# Swapping side chains in an antibody against a DUF1858 protein

The surface this antibody covers is a patch of helices and connecting loops, where acidic side chains lie among a tyrosine and leucines. It belongs to a DUF1858 domain-containing protein from the Parcubacteria group.

Target sequence: MKITKDTILGELLEQYPKAEEVLREYLGDAPCLTCPGKMYDTIGNGALIHGLPEAEVDAMVADIQKMIEQKKLEK

Starting antibody Fv: VH: QVQLKESGPGLVAPSQSLSITCTVSGFSLTDKIVNWVRQPPGKGLEWLGMIFLNGNTAYNSALKSRLSISKDNSKSQVFLKMNSLHTDDTARYYCARRENRALGYWGQGTTLTVSS VL: DIQMTQSPASLSASVGETVTITCRASGNVLYNLAWYQQKQGKSPQLLVYYAIMLKDGVPSRFSGSGSGTQYSLKINSLQPEDFGSYYCQHYGSDTKTFGGGTKLEIK

Here is the predicted structure of the unmutated complex.
């Protein structure tokens, strides 16, 4: 799975639940990470709503991708 | 029991370089973002920069040309380097870990004096 | 970069009074603002994050408020242990700028 700002949060968390740990480090303990509406939103739009600066958005996407690639190697 | 502890040279001459080490415990640097902050004597706090989980960095734009932050995850250490020191760089230097995007855990700080 | 203007720079008040410290940002920080307390000789301690959320263990007499470019920290019923310096910080842009600080002294 290629991770970008356009990745849907619900799809990401369904396939890779541990991505929530990375999301929480960048976005904080936002109650909306578990809100039904957030599950259909992109991770990029979620970052925009929280006012996450561009460098942090880029780092968050890269860290989620790295986590996923490490899981592929374990298979 | 999250802990952070800074260690550095204490006294450095002008035009030289600074190297300060932050040693952390109670968490992994692969999981948490660390920031650097300084405070000149009798003055306010100044954010210096941060290091992300992947090792990318962000810096205070006013100091960016002189700063370098790196880490060694396996040693639980974060490093701050600053070039071309001035007497105005005299300050207490802190490392701090994020908590809900703010700085929830702070080291005790280490004092750097830049003096001829 | 977003600049922070914190006021007042110093404040004297009596035990039991209510005080308010204000930070104004040069741009909208979308609640991405924290408040810290620093007692003399100690490291800063986080009081409030996301403009309005109290960190666990912080007394309920502290409260944060505001939106957009203007944010405030209110201390109700001031206690002797509340002396020290207070700083706001935004984290709504790449540089995480602190306010200039407020020194709170008891009369």

Every structure and outcome here comes from computation, not from experiment. Residues are numbered sequentially along each chain, without an antibody numbering scheme. Each design is made from, and compared with, the best so far, called the incumbent.

## Light-chain S to G at position 93

Light-chain S93, in CDR-L3, only grazes target P53. Is swapping it for glycine neutral as far as binding goes?

Prediction: No, it is beneficial, and this design becomes the incumbent. Glycine grazes the same proline, so the contacts do not explain the gain. Its backbone freedom may suit the loop.

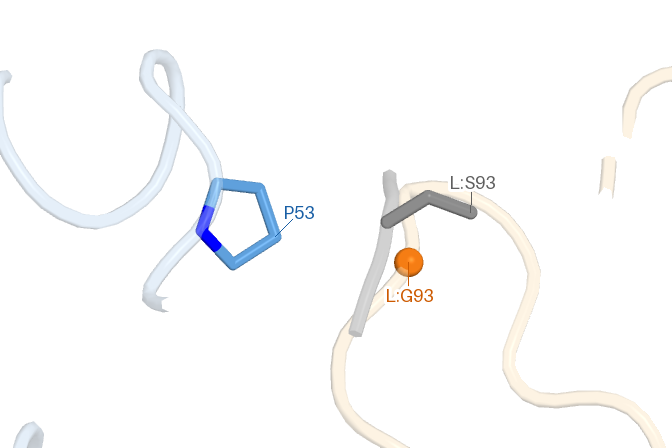
Light-chain S to G at position 93 beside target P53, with the old side chain gray, the new one orange and target residues blue. Here and below, any dashes link polar atoms that lie close in one sampled model; the description keeps to bonds found in a majority of the models.

## Heavy-chain R to D at position 101, light-chain L to Y at position 30

Heavy-chain R101, in CDR-H3, lies against target Y26, L27 and L52 and hydrogen-bonds to the backbone of H50 and G51. Light-chain L30, in CDR-L1, brushes target G51. Is the binder improved by these swaps?

Prediction: It appears not; modelled binding worsens sharply. The antibody cannot be placed reliably. Aspartate probably lacks the reach and hydrogen-bond donors needed here, though the tyrosine may also contribute.

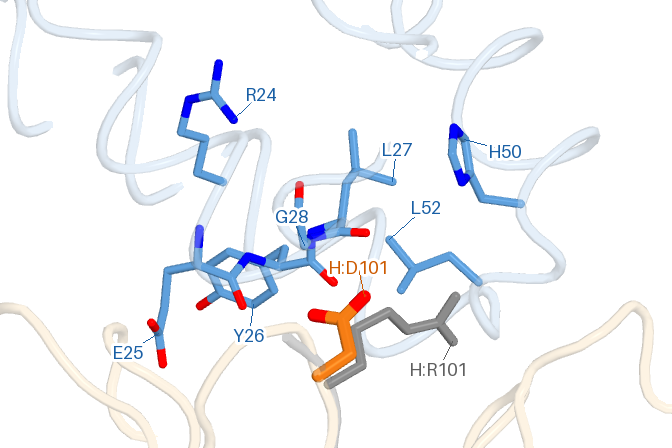
Heavy-chain R to D at position 101, overlaid on the incumbent's pose, with target Y26, L27, H50 and L52.

## Heavy-chain I to F at position 33 and R to Q at position 101

Heavy-chain I33, in CDR-H1, rests on target E25 and Y26 and makes a backbone hydrogen bond to E25. Heavy-chain R101 reaches Y26 too. Judge the variant with phenylalanine and glutamine: does binding drop?

Prediction: Yes, it drops steeply, and no dependable pose emerges. Crowding by the ring and loss of arginine's contacts are both plausible, but cannot be separated.

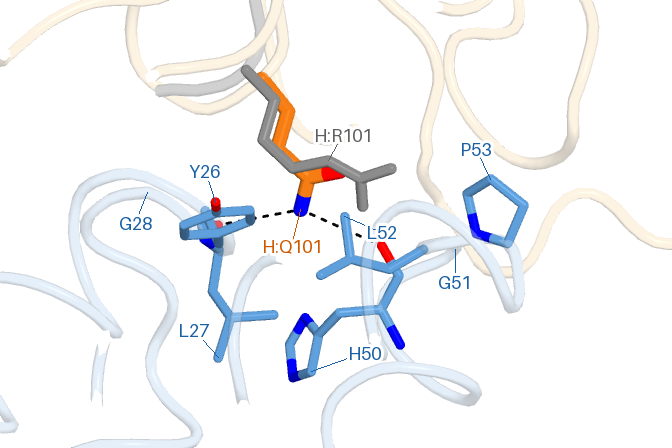
Heavy-chain R to Q at position 101, with target Y26, L27, H50 and L52.

## Heavy-chain N to A at position 100

Heavy-chain N100, in CDR-H3, sits against target D29 and hydrogen-bonds to its backbone. Is alanine a neutral change?

Prediction: No, it is detrimental. Alanine only skims target G28 and D29, while heavy-chain R101 gains contact with G28. The likely cost is the hydrogen bond, which a methyl group cannot make.

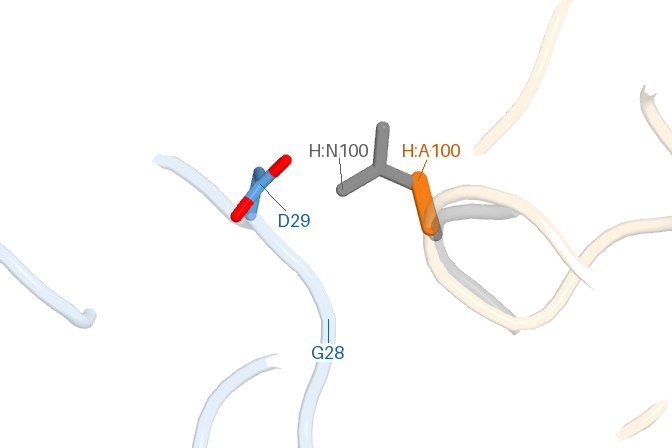
Heavy-chain N to A at position 100, with target G28 and D29.

## Heavy-chain R to V at position 101, light-chain D to I at position 94

Heavy-chain R101 links the target segments around Y26 and H50, while light-chain D94, in CDR-L3, hardly reaches target P53. Do two branched hydrophobic residues improve the binder?

Prediction: It appears not; computed binding is much weaker. Valine keeps only target L27, and isoleucine grazes P53 and A55. Heavy-chain L53 also loses its contact with target E25, and heavy-chain R98 its bond to the Y26 backbone, suggesting that the disturbance spreads.

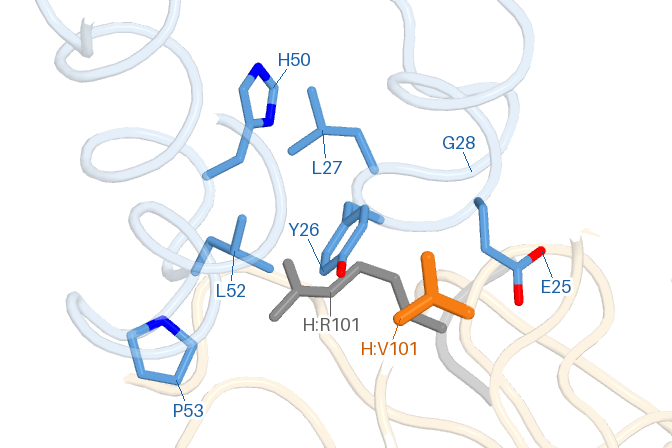
Heavy-chain R to V at position 101, with target Y26, L27, H50 and L52.

## Light-chain G to L at position 92 and G to D at position 93

Both CDR-L3 glycines lightly touch target P53, and light-chain G92 also brushes target G51. Judge this variant: does binding drop?

Prediction: Yes, by a wide margin. Leucine settles against target G51 and aspartate skims P53, but light-chain D94 now lies near target E56. Charge repulsion or lost loop flexibility may outweigh the added packing.

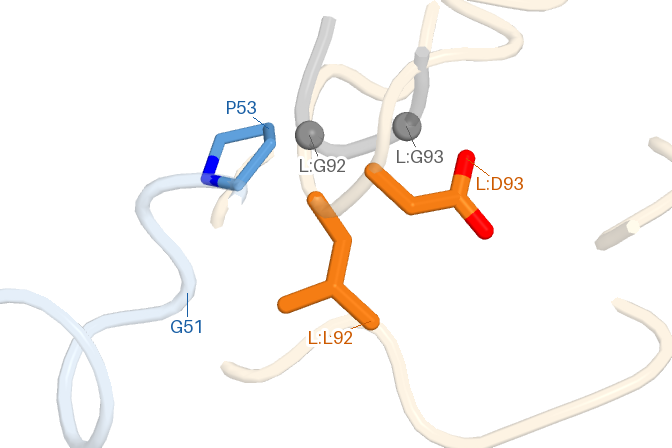
Light-chain G to L at position 92 and G to D at position 93, with target G51 and P53.

## Heavy-chain K to H at position 32, light-chain G to L at position 92

Heavy-chain K32, in CDR-H1, forms a salt bridge with target E25. Light-chain G92 sits at the edge of target G51 and P53. Is this pair of swaps neutral?

Prediction: No, it is highly detrimental, leaving the pose uncertain. Mostly uncharged histidine would be a poorer partner for glutamate, but the leucine, shared with the previous design, is also suspect.

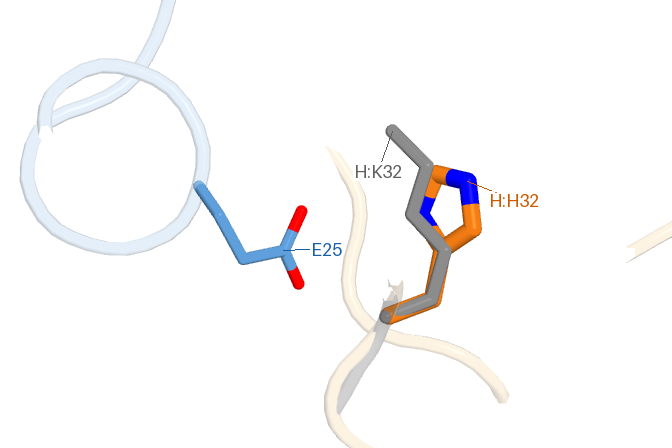
Heavy-chain K to H at position 32, with target E25.

## Heavy-chain I to Y at position 33 and L to H at position 53

Heavy-chain I33 and L53 both press against target E25 and Y26, and L53, in CDR-H2, also meets target D63. Is the binder improved by rings at these positions?

Prediction: It appears not; expected binding falls heavily, with no trustworthy placement. Polar rings may fit poorly where aliphatic side chains sat, although neither swap is tested alone.

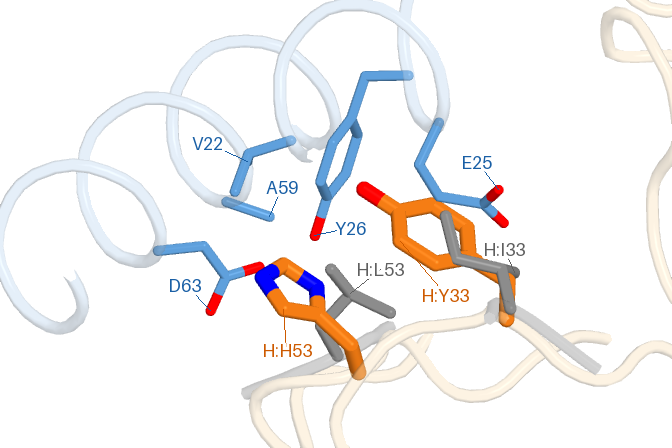
Heavy-chain I to Y at position 33 and L to H at position 53, overlaid on the incumbent's pose, with target E25, Y26 and D63.

## Heavy-chain R to G at position 101

Heavy-chain R101 touches target Y26, L27 and L52 and the backbone of H50 and G51. Judge the glycine variant: does binding drop?

Prediction: Yes, it drops greatly. Glycine makes no lasting target contact, and a new contact between heavy-chain N100 and target G28 does not compensate. This lone swap suggests that the arginine is an anchor.

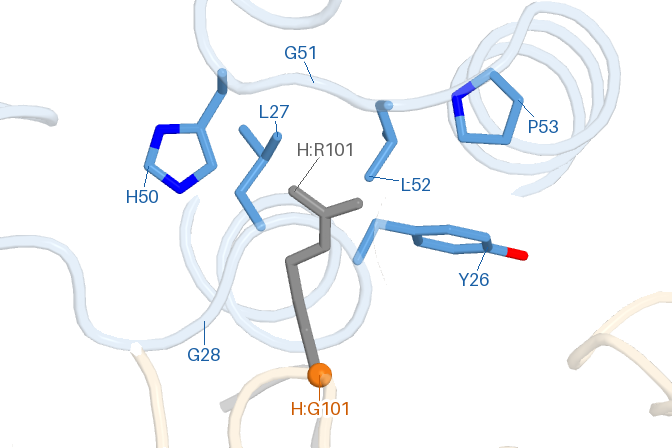
Heavy-chain R to G at position 101, with target Y26, L27, H50, G51 and L52.

## Heavy-chain R to L at position 101

Heavy-chain R101 combines packing around target Y26 with hydrogen bonds to the target backbone. Is leucine a neutral replacement?

Prediction: No, it is detrimental, though less so than glycine. Leucine retains target Y26 and L27 but loses L52 and the hydrogen bonds. Hydrophobic bulk seems to do only part of arginine's job.

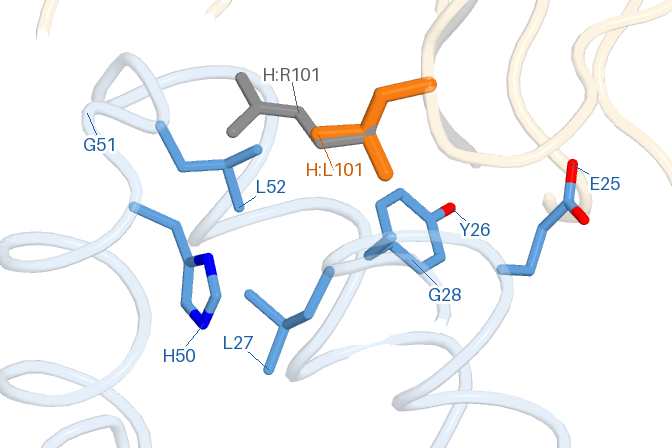
Heavy-chain R to L at position 101, with target Y26, L27, H50, G51 and L52.

## Heavy-chain R to L at position 98

Heavy-chain R98, in CDR-H3, hydrogen-bonds to the backbone of target E25 and Y26, leans on Y26 and forms a salt bridge with E56. Is the binder improved by leucine here?

Prediction: It appears not; modelled binding is far poorer, and the pose is unresolved. Leucine's side chain offers neither charge nor hydrogen bonds, which probably explains the loss.

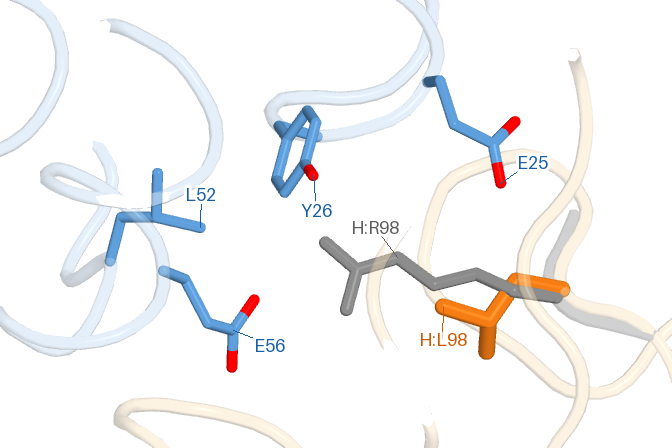
Heavy-chain R to L at position 98, overlaid on the incumbent's pose, with target E25, Y26 and E56.

## Heavy-chain N to S at position 54, light-chain M to R at position 53

Heavy-chain N54, in CDR-H2, rests against target D63 and makes a backbone hydrogen bond to it. Light-chain M53, in CDR-L2, has no consistent target contact. Judge this variant: does binding drop?

Prediction: No, it climbs, and this design becomes the incumbent. Serine keeps the backbone bond, adds a hydrogen bond to target D63 and touches K66. Arginine forms a salt bridge with target D29 and lies against A30, while light-chain framework residue Y49 gains packing and a hydrogen bond with D29. Either swap, or both, could supply the benefit.

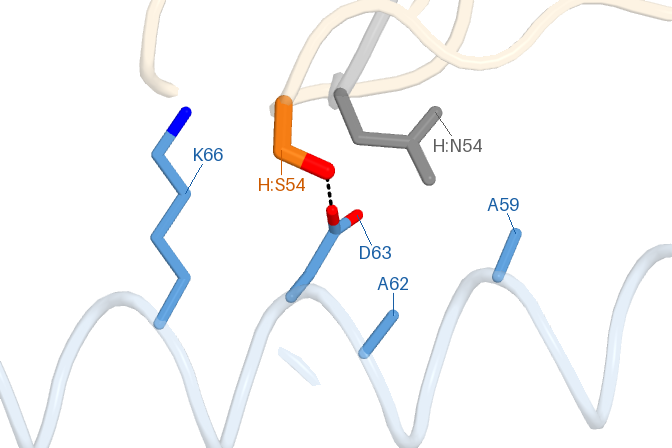
Heavy-chain N to S at position 54, with target D63 and K66.

## Heavy-chain T to D at position 30, light-chain K to R at position 96

Heavy-chain T30, in CDR-H1, grazes target M67 and K72. Light-chain K96, in CDR-L3, forms a salt bridge with target E56. Are these swaps neutral for binding?

Prediction: Yes, roughly neutral, so the incumbent stays. Aspartate remains peripheral and arginine keeps the salt bridge, which may be why little changes. Heavy-chain M50 and R98 gain packing against target E56 and Y26, respectively, without evident benefit.

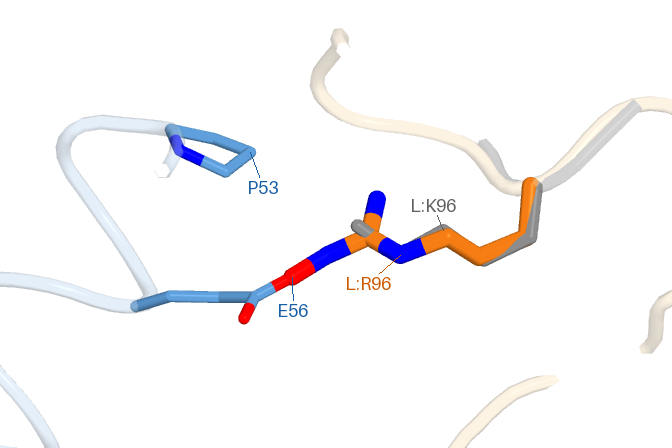
Light-chain K to R at position 96, with target P53 and E56.

## Heavy-chain F to L at position 52, light-chain N to Q at position 32

Heavy-chain F52, in CDR-H2, covers target Y26, E56 and A59. Light-chain N32, in CDR-L1, hydrogen-bonds to the backbone of target H50. Is the binder improved by this pair?

Prediction: It appears not; computed binding hardly changes, and the incumbent stays. Glutamine preserves the hydrogen bond. Leucine keeps only target Y26, but heavy-chain M50 now meets target E56, perhaps making up for the missing ring.

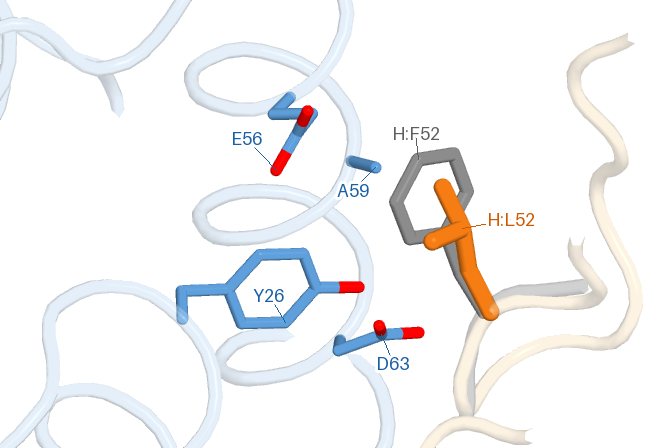
Heavy-chain F to L at position 52, with target Y26, E56 and A59.

## Heavy-chain S to K at position 54

Heavy-chain S54 hydrogen-bonds to target D63 through both backbone and side chain, and touches target K66. Judge the lysine variant: does binding drop?

Prediction: Yes, it drops sharply. Only the backbone bond survives, and light-chain Y49 loses its hold on target D29. Lysine may be too long to replace serine's bond, and target K66 may repel it.

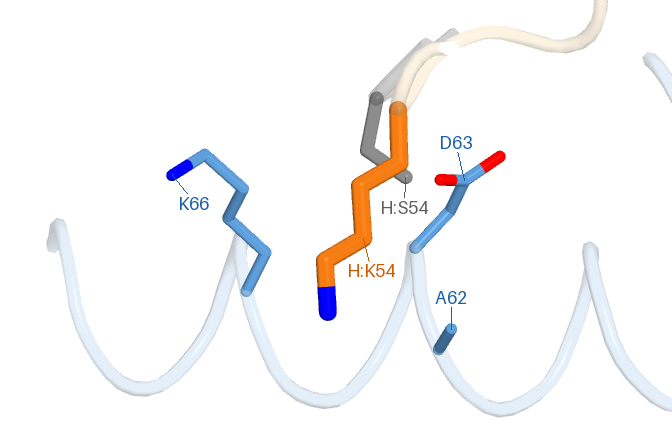
Heavy-chain S to K at position 54, with target A62, D63 and K66.

## What this target wants from a binder

The best design carries light-chain S to G at position 93, light-chain M to R at position 53 and heavy-chain N to S at position 54. It is predicted to bind far better than the starting antibody, with a confidently modelled interface.

Final sequence: VH: QVQLKESGPGLVAPSQSLSITCTVSGFSLTDKIVNWVRQPPGKGLEWLGMIFLSGNTAYNSALKSRLSISKDNSKSQVFLKMNSLHTDDTARYYCARRENRALGYWGQGTTLTVSS VL: DIQMTQSPASLSASVGETVTITCRASGNVLYNLAWYQQKQGKSPQLLVYYAIRLKDGVPSRFSGSGSGTQYSLKINSLQPEDFGSYYCQHYGGDTKTFGGGTKLEIK

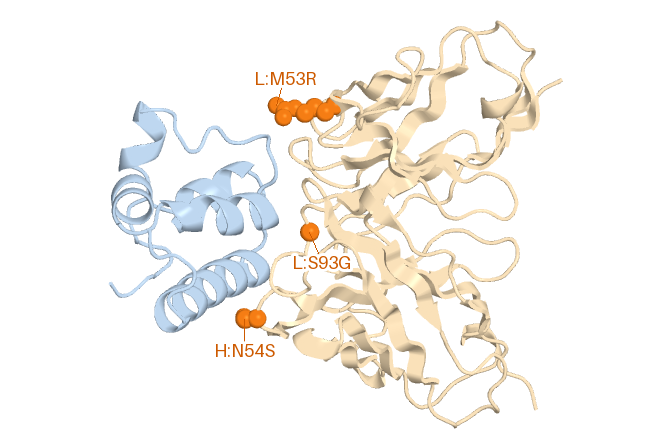
The whole final complex, with the target pale blue, the binder pale orange and side chains that differ from the start as orange spheres.

The predictions most clearly favor arginine at heavy-chain positions 98 and 101 and asparagine at 100, all of which hydrogen-bond to the target backbone. Around target Y26, they support keeping hydrophobic heavy-chain I33, F52 and L53, with leucine apparently tolerated at 52, though this evidence comes from paired swaps.

The favored design also meets target acids with positive charges: heavy-chain K32 for E25, light-chain R53 for D29, and heavy-chain R98 and light-chain K96 for E56. Arginine seems to serve equally at light-chain 96. Beside target D63 and K66, however, the predictions prefer a small, neutral hydrogen-bonding residue at heavy-chain 54 to lysine.

They discourage shortening the CDR-H3 anchors, putting rings at heavy-chain 33 and 53 together, and replacing the light-chain glycines at 92 and 93 with a bulky and an acidic residue.